Side-chain substitutions in a minibinder against a Pseudomonas phage tail assembly chaperone

The target is a phage tail assembly chaperone from Pseudomonas, or possibly one domain of it, with the sequence: MPKISIQQKPTFKQDVEIPQVGGPAVKVPFTFNFLTRDQIAEFVDDEMNHGRELADVIRDGDATVKDLTARSVEFQVKQLKQIIAGWGFDDELNDENIRALVCSAANVPDTIVAAYKNAYQGARQGN

The starting design is an 82-residue minibinder with the sequence: DKEKRKEFRKDFEEDKGYLEDLYKEKRRELKEALESSDSGEEAEQLIKDFNEYKDVLQELYKSNKLTFKVNMKLMKKLLADD

Structure prediction before any mutation:
Amino acid sequence: MPKISIQQKPTFKQDVEIPQVGGPAVKVPFTFNFLTRDQIAEFVDDEMNHGRELADVIRDGDATVKDLTARSVEFQVKQLKQIIAGWGFDDELNDENIRALVCSAANVPDTIVAAYKNAYQGARQGN
Amino acid sequence: DKEKRKEFRKDFEEDKGYLEDLYKEKRRELKEALESSDSGEEAEQLIKDFNEYKDVLQELYKSNKLTFKVNMKLMKKLLADD
Repeated sequence: MPKISIQQKPTFKQDVEIPQVGGPAVKVPFTFNFLTRDQIAEFVDDEMNHGRELADVIRDGDATVKDLTARSVEFQVKQLKQIIAGWGFDDELNDENIRALVCSAANVPDTIVAAYKNAYQGARQGN
Repeated sequence: DKEKRKEFRKDFEEDKGYLEDLYKEKRRELKEALESSDSGEEAEQLIKDFNEYKDVLQELYKSNKLTFKVNMKLMKKLLADD
């Protein structure tokens, strides 16, 4: 007799509208990691800590645009590595190409993370 | 949880205030530097540097606002499932 007690799908799929320079956004399919409730809470805590760190660096007054950009890139690469299990870009999913994605357009990483969070609730209920 | 949502709002409002204060401070510093500038070329570089810093602050503000809105929505949905 089968049990209805364990969800074994650690990922879910979501199309993300990726902005393009000079054209309309393009839908790209992503496979996202299904983080547990505790893991998603930690993900959000990390965002708040990073935001506070950036504010402190800016307040100290010595930070360059280059330093602030580098700190943001490193954090966004970390976020994407945590949530992306697959993507519909032609490029291989690896650290170098995630960094290239983060560096290629100003709002692309935020768009992906926001799409993840917006879709997360439906994926959790679908367990 | 409710306490976590209050923390999100507090952090967002504090960060917004910091960015506004930093913008005003950098604008004041630009004005002072322009008054002591020796050449038009130096003045153009000072303005360019200020605009780059302003752009960074604006992007940070937009990112923080989006993150705040999405996180508040996410937390409300998670609590509603309980």

The target site is almost entirely helical. It offers nonpolar side chains, including Ile40, Val44, Met48, Leu54, Ile58, Val65 and Leu68, alongside charged and polar ones such as Glu47, Arg52, Asp110, Lys117 and Gln121. All structures and effects reported here are predictions from a structural model, plausible but not confirmed by experiment.

Y18V, in the binder's first helix, is predicted to improve binding over the starting design. With Tyr18 the binder has no reliable placement on the target, whereas Val18 rests against target Ala55 and Ile58. A compact nonpolar side chain probably fits this patch more easily than a bulky phenol ring. The mutant becomes the running best, and each comparison below is with the running best at that point.

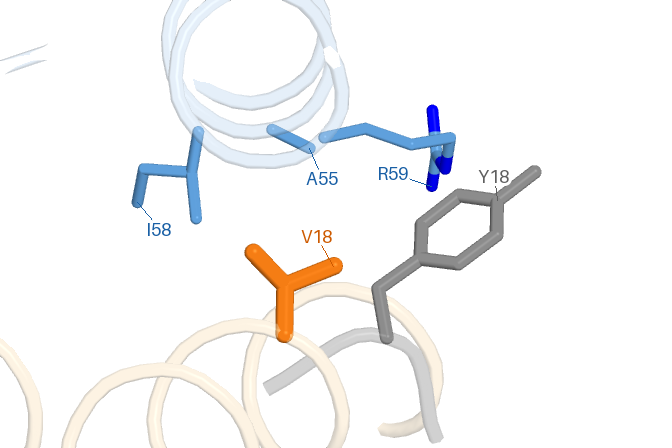
Y18V beside target Ala55, Ile58 and Arg59, with the old side chain in gray, the new one in orange and target residues in blue. Dashes in these pictures mark polar contacts in a single prediction; only those that persist from model to model count as bonds in the text.

N71R, in the second helix, is predicted to impair binding severely. Binder Asn71 lies against target Val44 and hydrogen-bonds to Glu47 and Lys117, which suits an amide that can both donate and accept. Arginine is much longer and would bring a positive charge near Lys117, which may be why the mutant cannot be placed with confidence. Asn71 stays.

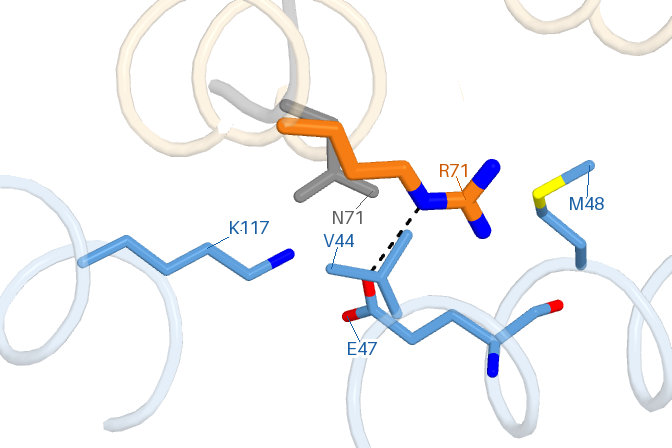
N71R with target Val44, Glu47, Met48 and Lys117.

At the same position, N71Q is also predicted to impair binding greatly and is discarded. Glutamine keeps the amide and adds just one methylene, yet no dependable complex emerges. Together with the arginine result, this suggests that bridging target Glu47 and Lys117 depends on the short reach of asparagine.

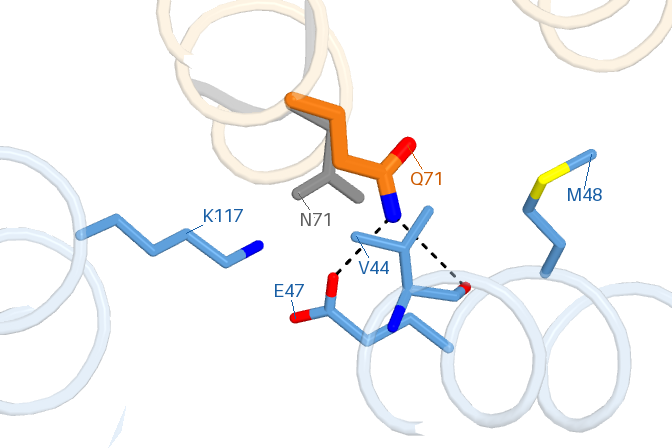
N71Q with target Val44, Glu47, Met48 and Lys117.

A turn further along the second helix, L74D is predicted to impair binding sharply. Binder Leu74 leans on target Lys117, and with aspartate the binder's position becomes uncertain. Although an acid might seem a natural partner for lysine, the leucine probably serves to cover the hydrocarbon part of that side chain. Leu74 is retained.

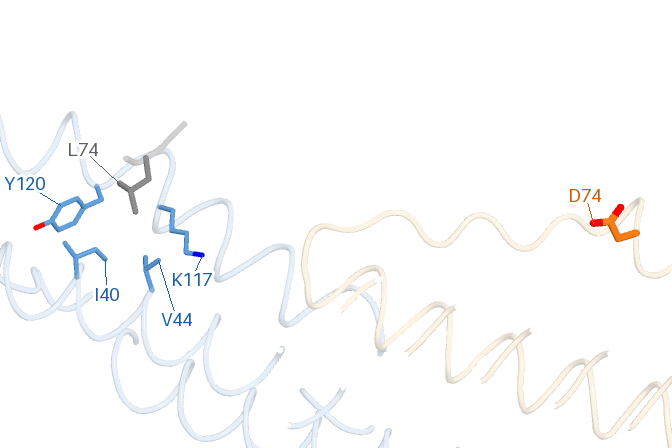
L74D overlaid on the earlier design's pose, with target Ile40, Val44, Lys117 and Tyr120.

The second-helix substitution L60A is predicted to impair binding and is not kept. Binder Leu60 only grazes target Leu68 and Ser72, but the alanine mutant has no well-defined binding mode. Such light contacts do not fully explain the loss; leucine may also support the binder's own helix packing.

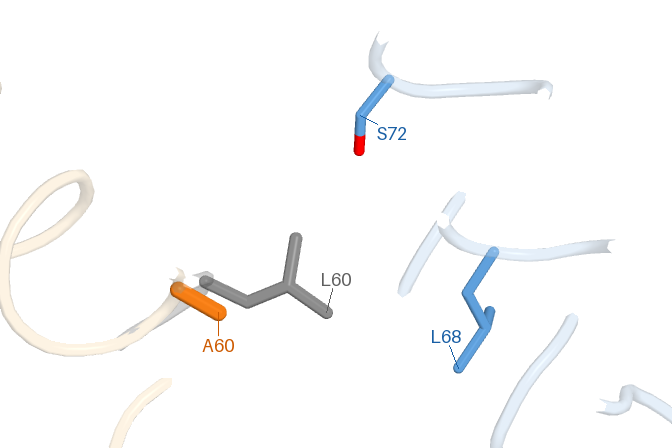
L60A near target Leu68 and Ser72.

In the first helix, F8L is predicted to improve binding. Binder Phe8 contacts target Val44 and Met48, while Leu8 keeps only Met48. Elsewhere, binder Leu74 gains contact with target Ile40, and binder Asp81 loses a hydrogen bond to target Gln121. The smaller hydrophobic side chain may let the neighboring surfaces settle together more comfortably. F8L joins Y18V in the running best.

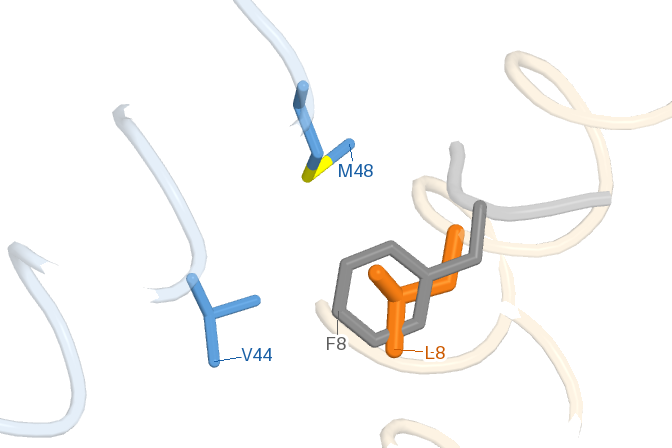
F8L with target Val44 and Met48.

L79Y, near the end of the second helix, leaves predicted binding about the same. Neither leucine nor tyrosine makes a lasting contact with the target here, which likely explains the tolerance. Binder Asp11 and Leu74 lose their contacts with target Met48 and Ile40, respectively, at no evident cost. The running best keeps Leu79.

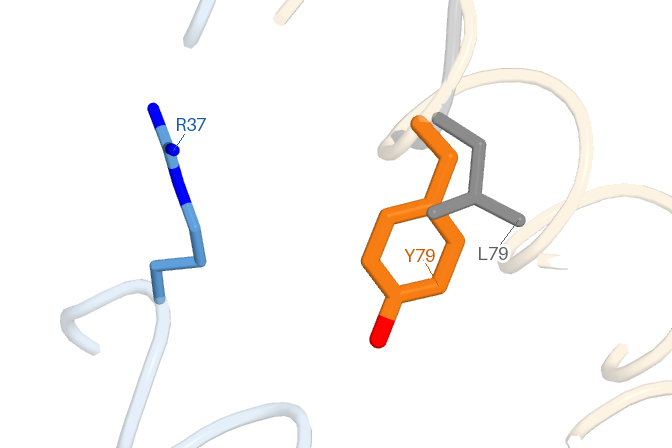
L79Y with target Arg37.

L66G, in the second helix, is predicted to impair binding. Binder Leu66 sits against target Asp110, a contact that glycine cannot sustain, and the salt bridge from binder Glu7 to target Arg52 also disappears. Both the missing side chain and the tendency of glycine to loosen helices could contribute. The substitution is dropped.

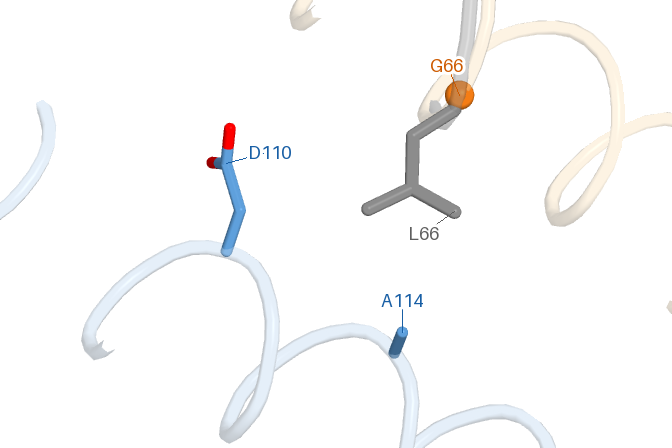
L66G with target Asp110 and Ala114.

The charge reversal K77D, also in the second helix, has little predicted effect on binding. Binder Asp77 contacts target Gln121 as Lys77 does, although binder Thr67 loses touch with target Glu47. The neutral glutamine appears to accept either charge beside it. Lys77 remains in the running best.

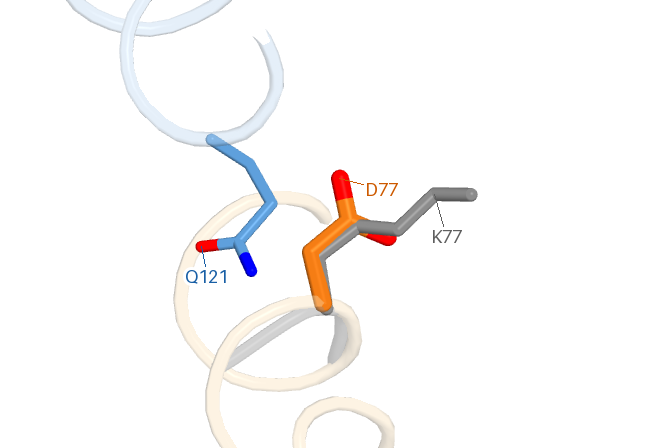
K77D beside target Gln121.

D15F, in the first helix, is predicted to improve binding. Binder Asp15 only brushes target Gly51, Arg52 and Ala55, whereas Phe15 settles onto Gly51 and Leu54. Glycine leaves a shallow hollow on a helix surface, and an aromatic ring plausibly fills it better than a short carboxylate. Binder Lys4 also gains contact with target Met48, binder Asp11 shifts from Met48 to Arg52, and binder Leu74 loses contact with target Ile40. D15F is carried forward.

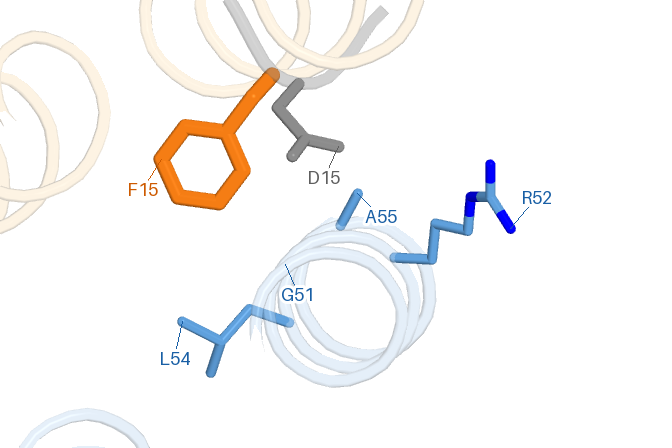
D15F with target Gly51, Arg52, Leu54 and Ala55.

With K77N, predicted binding is essentially unchanged, and so the running best stands. Binder Asn77 preserves the contact that lysine makes with target Gln121, suggesting that this position needs no charge at all.

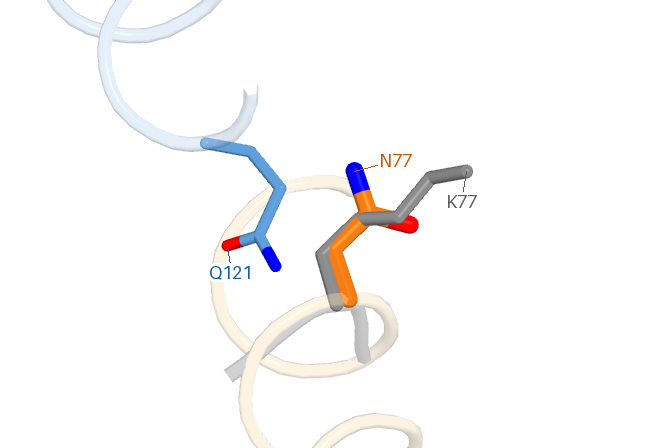
K77N beside target Gln121.

L8E, in the first helix, is predicted to impair binding by a large margin. Binder Glu8 still touches target Met48, as Leu8 does, and binder Leu78 even gains contact with target Tyr120, so the contacts alone do not account for the result. A likely cause is the cost of partly burying a carboxylate against methionine, which neither leucine nor phenylalanine incurs. Leu8 is kept.

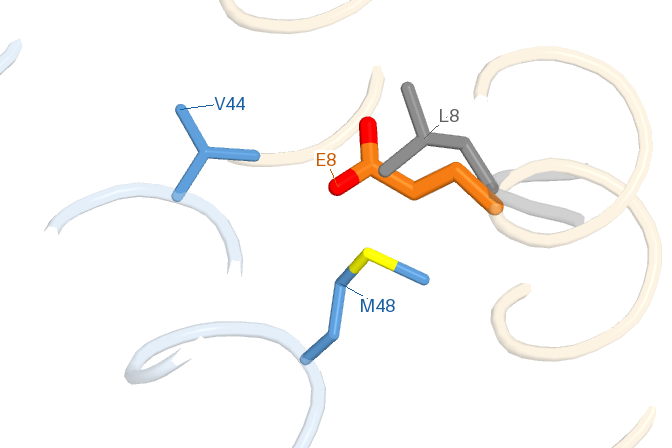
L8E with target Val44 and Met48.

Further along the first helix, L22S is predicted to improve binding. Binder Leu22 presses on target Ile58; Ser22 scarcely reaches it, and binder Leu19 takes up contact with Ile58 instead. Binder Tyr53 loses its hydrogen bond to the backbone of target Ala63. Removing bulk at position 22 may allow a better fit around Ile58. L22S enters the running best.

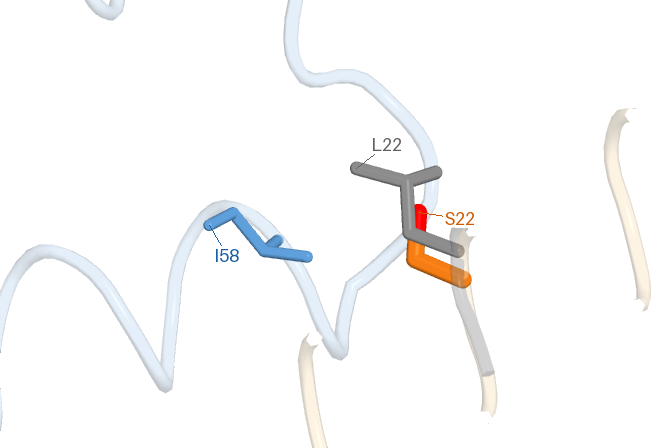
L22S beside target Ile58.

S63N, in the second helix, is predicted to make little difference to binding. The hydrogen bond from binder Ser63 to target Asp110 gives way to simple packing by Asn63, while binder Lys62 gains a hydrogen bond to target Asn107. These changes may offset each other, and Ser63 stays.

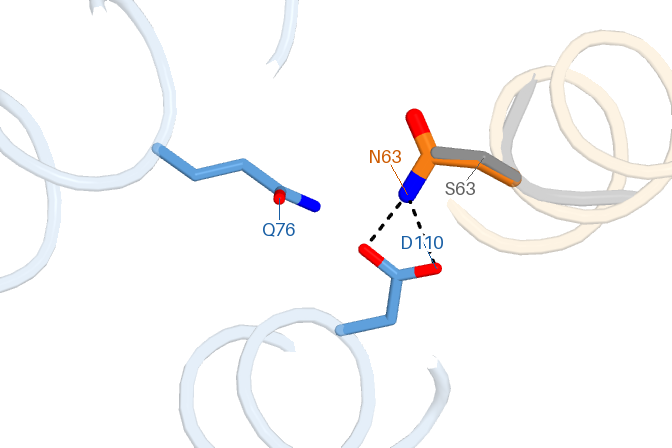
S63N with target Gln76 and Asp110.

Predicted binding also holds level with T67S, one turn away. Binder Thr67 rests against target Glu47, and Ser67 hydrogen-bonds to it instead. Either small hydroxyl side chain seems adequate beside this glutamate, and the substitution is not adopted.

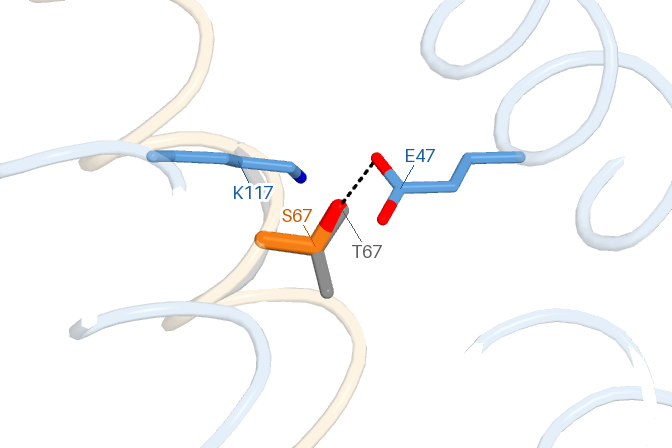
T67S with target Glu47 and Lys117.

L78Y, late in the second helix, is predicted neither to improve nor to impair binding appreciably. Binder Leu78 skims target Arg37, Ile40, Tyr120, Gln121 and Arg124, and Tyr78 skims only Arg37 and Gln121. Binder Met75 gains contact with target Val44, while binder Asp81 loses a hydrogen bond to target Gln125. Neither side chain appears to anchor the interface, and Leu78 remains.

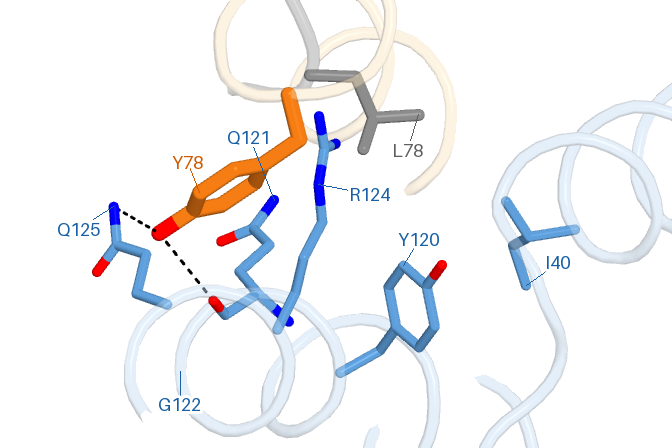
L78Y with target Ile40, Tyr120, Gln121, Gly122, Arg124 and Gln125.

K77E leaves predicted binding much as it is and is not carried forward. Like lysine, aspartate and asparagine at this position, binder Glu77 contacts target Gln121, again suggesting indifference to charge. Binder Leu19 and Leu60 lose their contacts with target Ile58 and Leu68, and binder Asp81 its hydrogen bond to target Gln125, with no clear penalty.

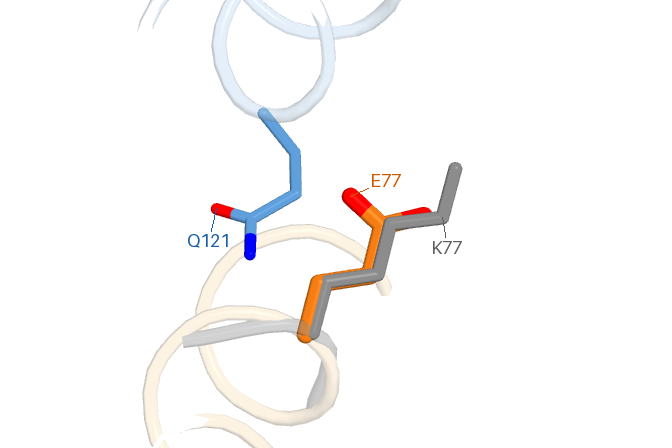
K77E beside target Gln121.

The best design overall combines F8L, D15F, Y18V and L22S. It has a confidently modelled interface and is predicted to bind far better than the starting design. Its sequence is: DKEKRKELRKDFEEFKGVLEDSYKEKRRELKEALESSDSGEEAEQLIKDFNEYKDVLQELYKSNKLTFKVNMKLMKKLLADD

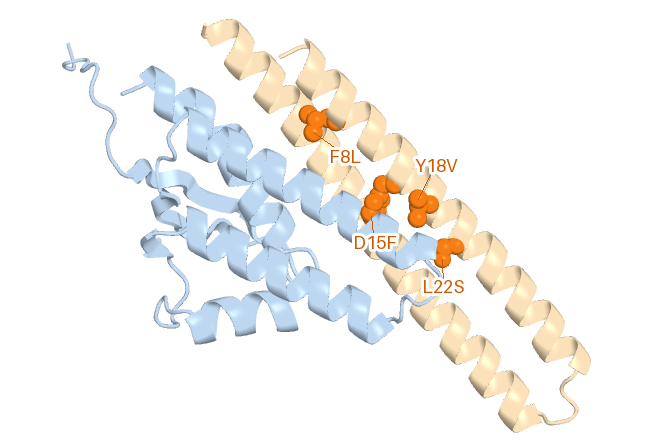
The whole final complex, with the target in pale blue, the binder in pale orange and the side chains that differ from the start as orange spheres.

Against this target, the predictions favor a first helix with nonpolar side chains sized to the surface from target Met48 to Ile58. That means leucine at binder position 8 against Met48, phenylalanine at 15 over Gly51 and Leu54, and a compact valine at 18 against Ala55 and Ile58. Serine is preferred to leucine at 22, with binder Leu19 covering Ile58.

On the second helix, the predictions favor asparagine at 71, bridging target Glu47 and Lys117, supported by leucines at 60, 66 and 74. Modelled salt bridges add to this core, linking binder Lys4 to target Asp45, binder Glu7 and Asp11 to target Arg52, binder Asp81 to target Arg124 and binder Asp82 to target Arg37, although no mutant tests them directly. Binder positions 63, 67, 77, 78 and 79 tolerate the alternatives examined. The predictions weigh most heavily against an acidic side chain at 8 or 74 and a longer one at 71, and they also disfavor tyrosine at 18 and cutting back the leucines at 60 and 66.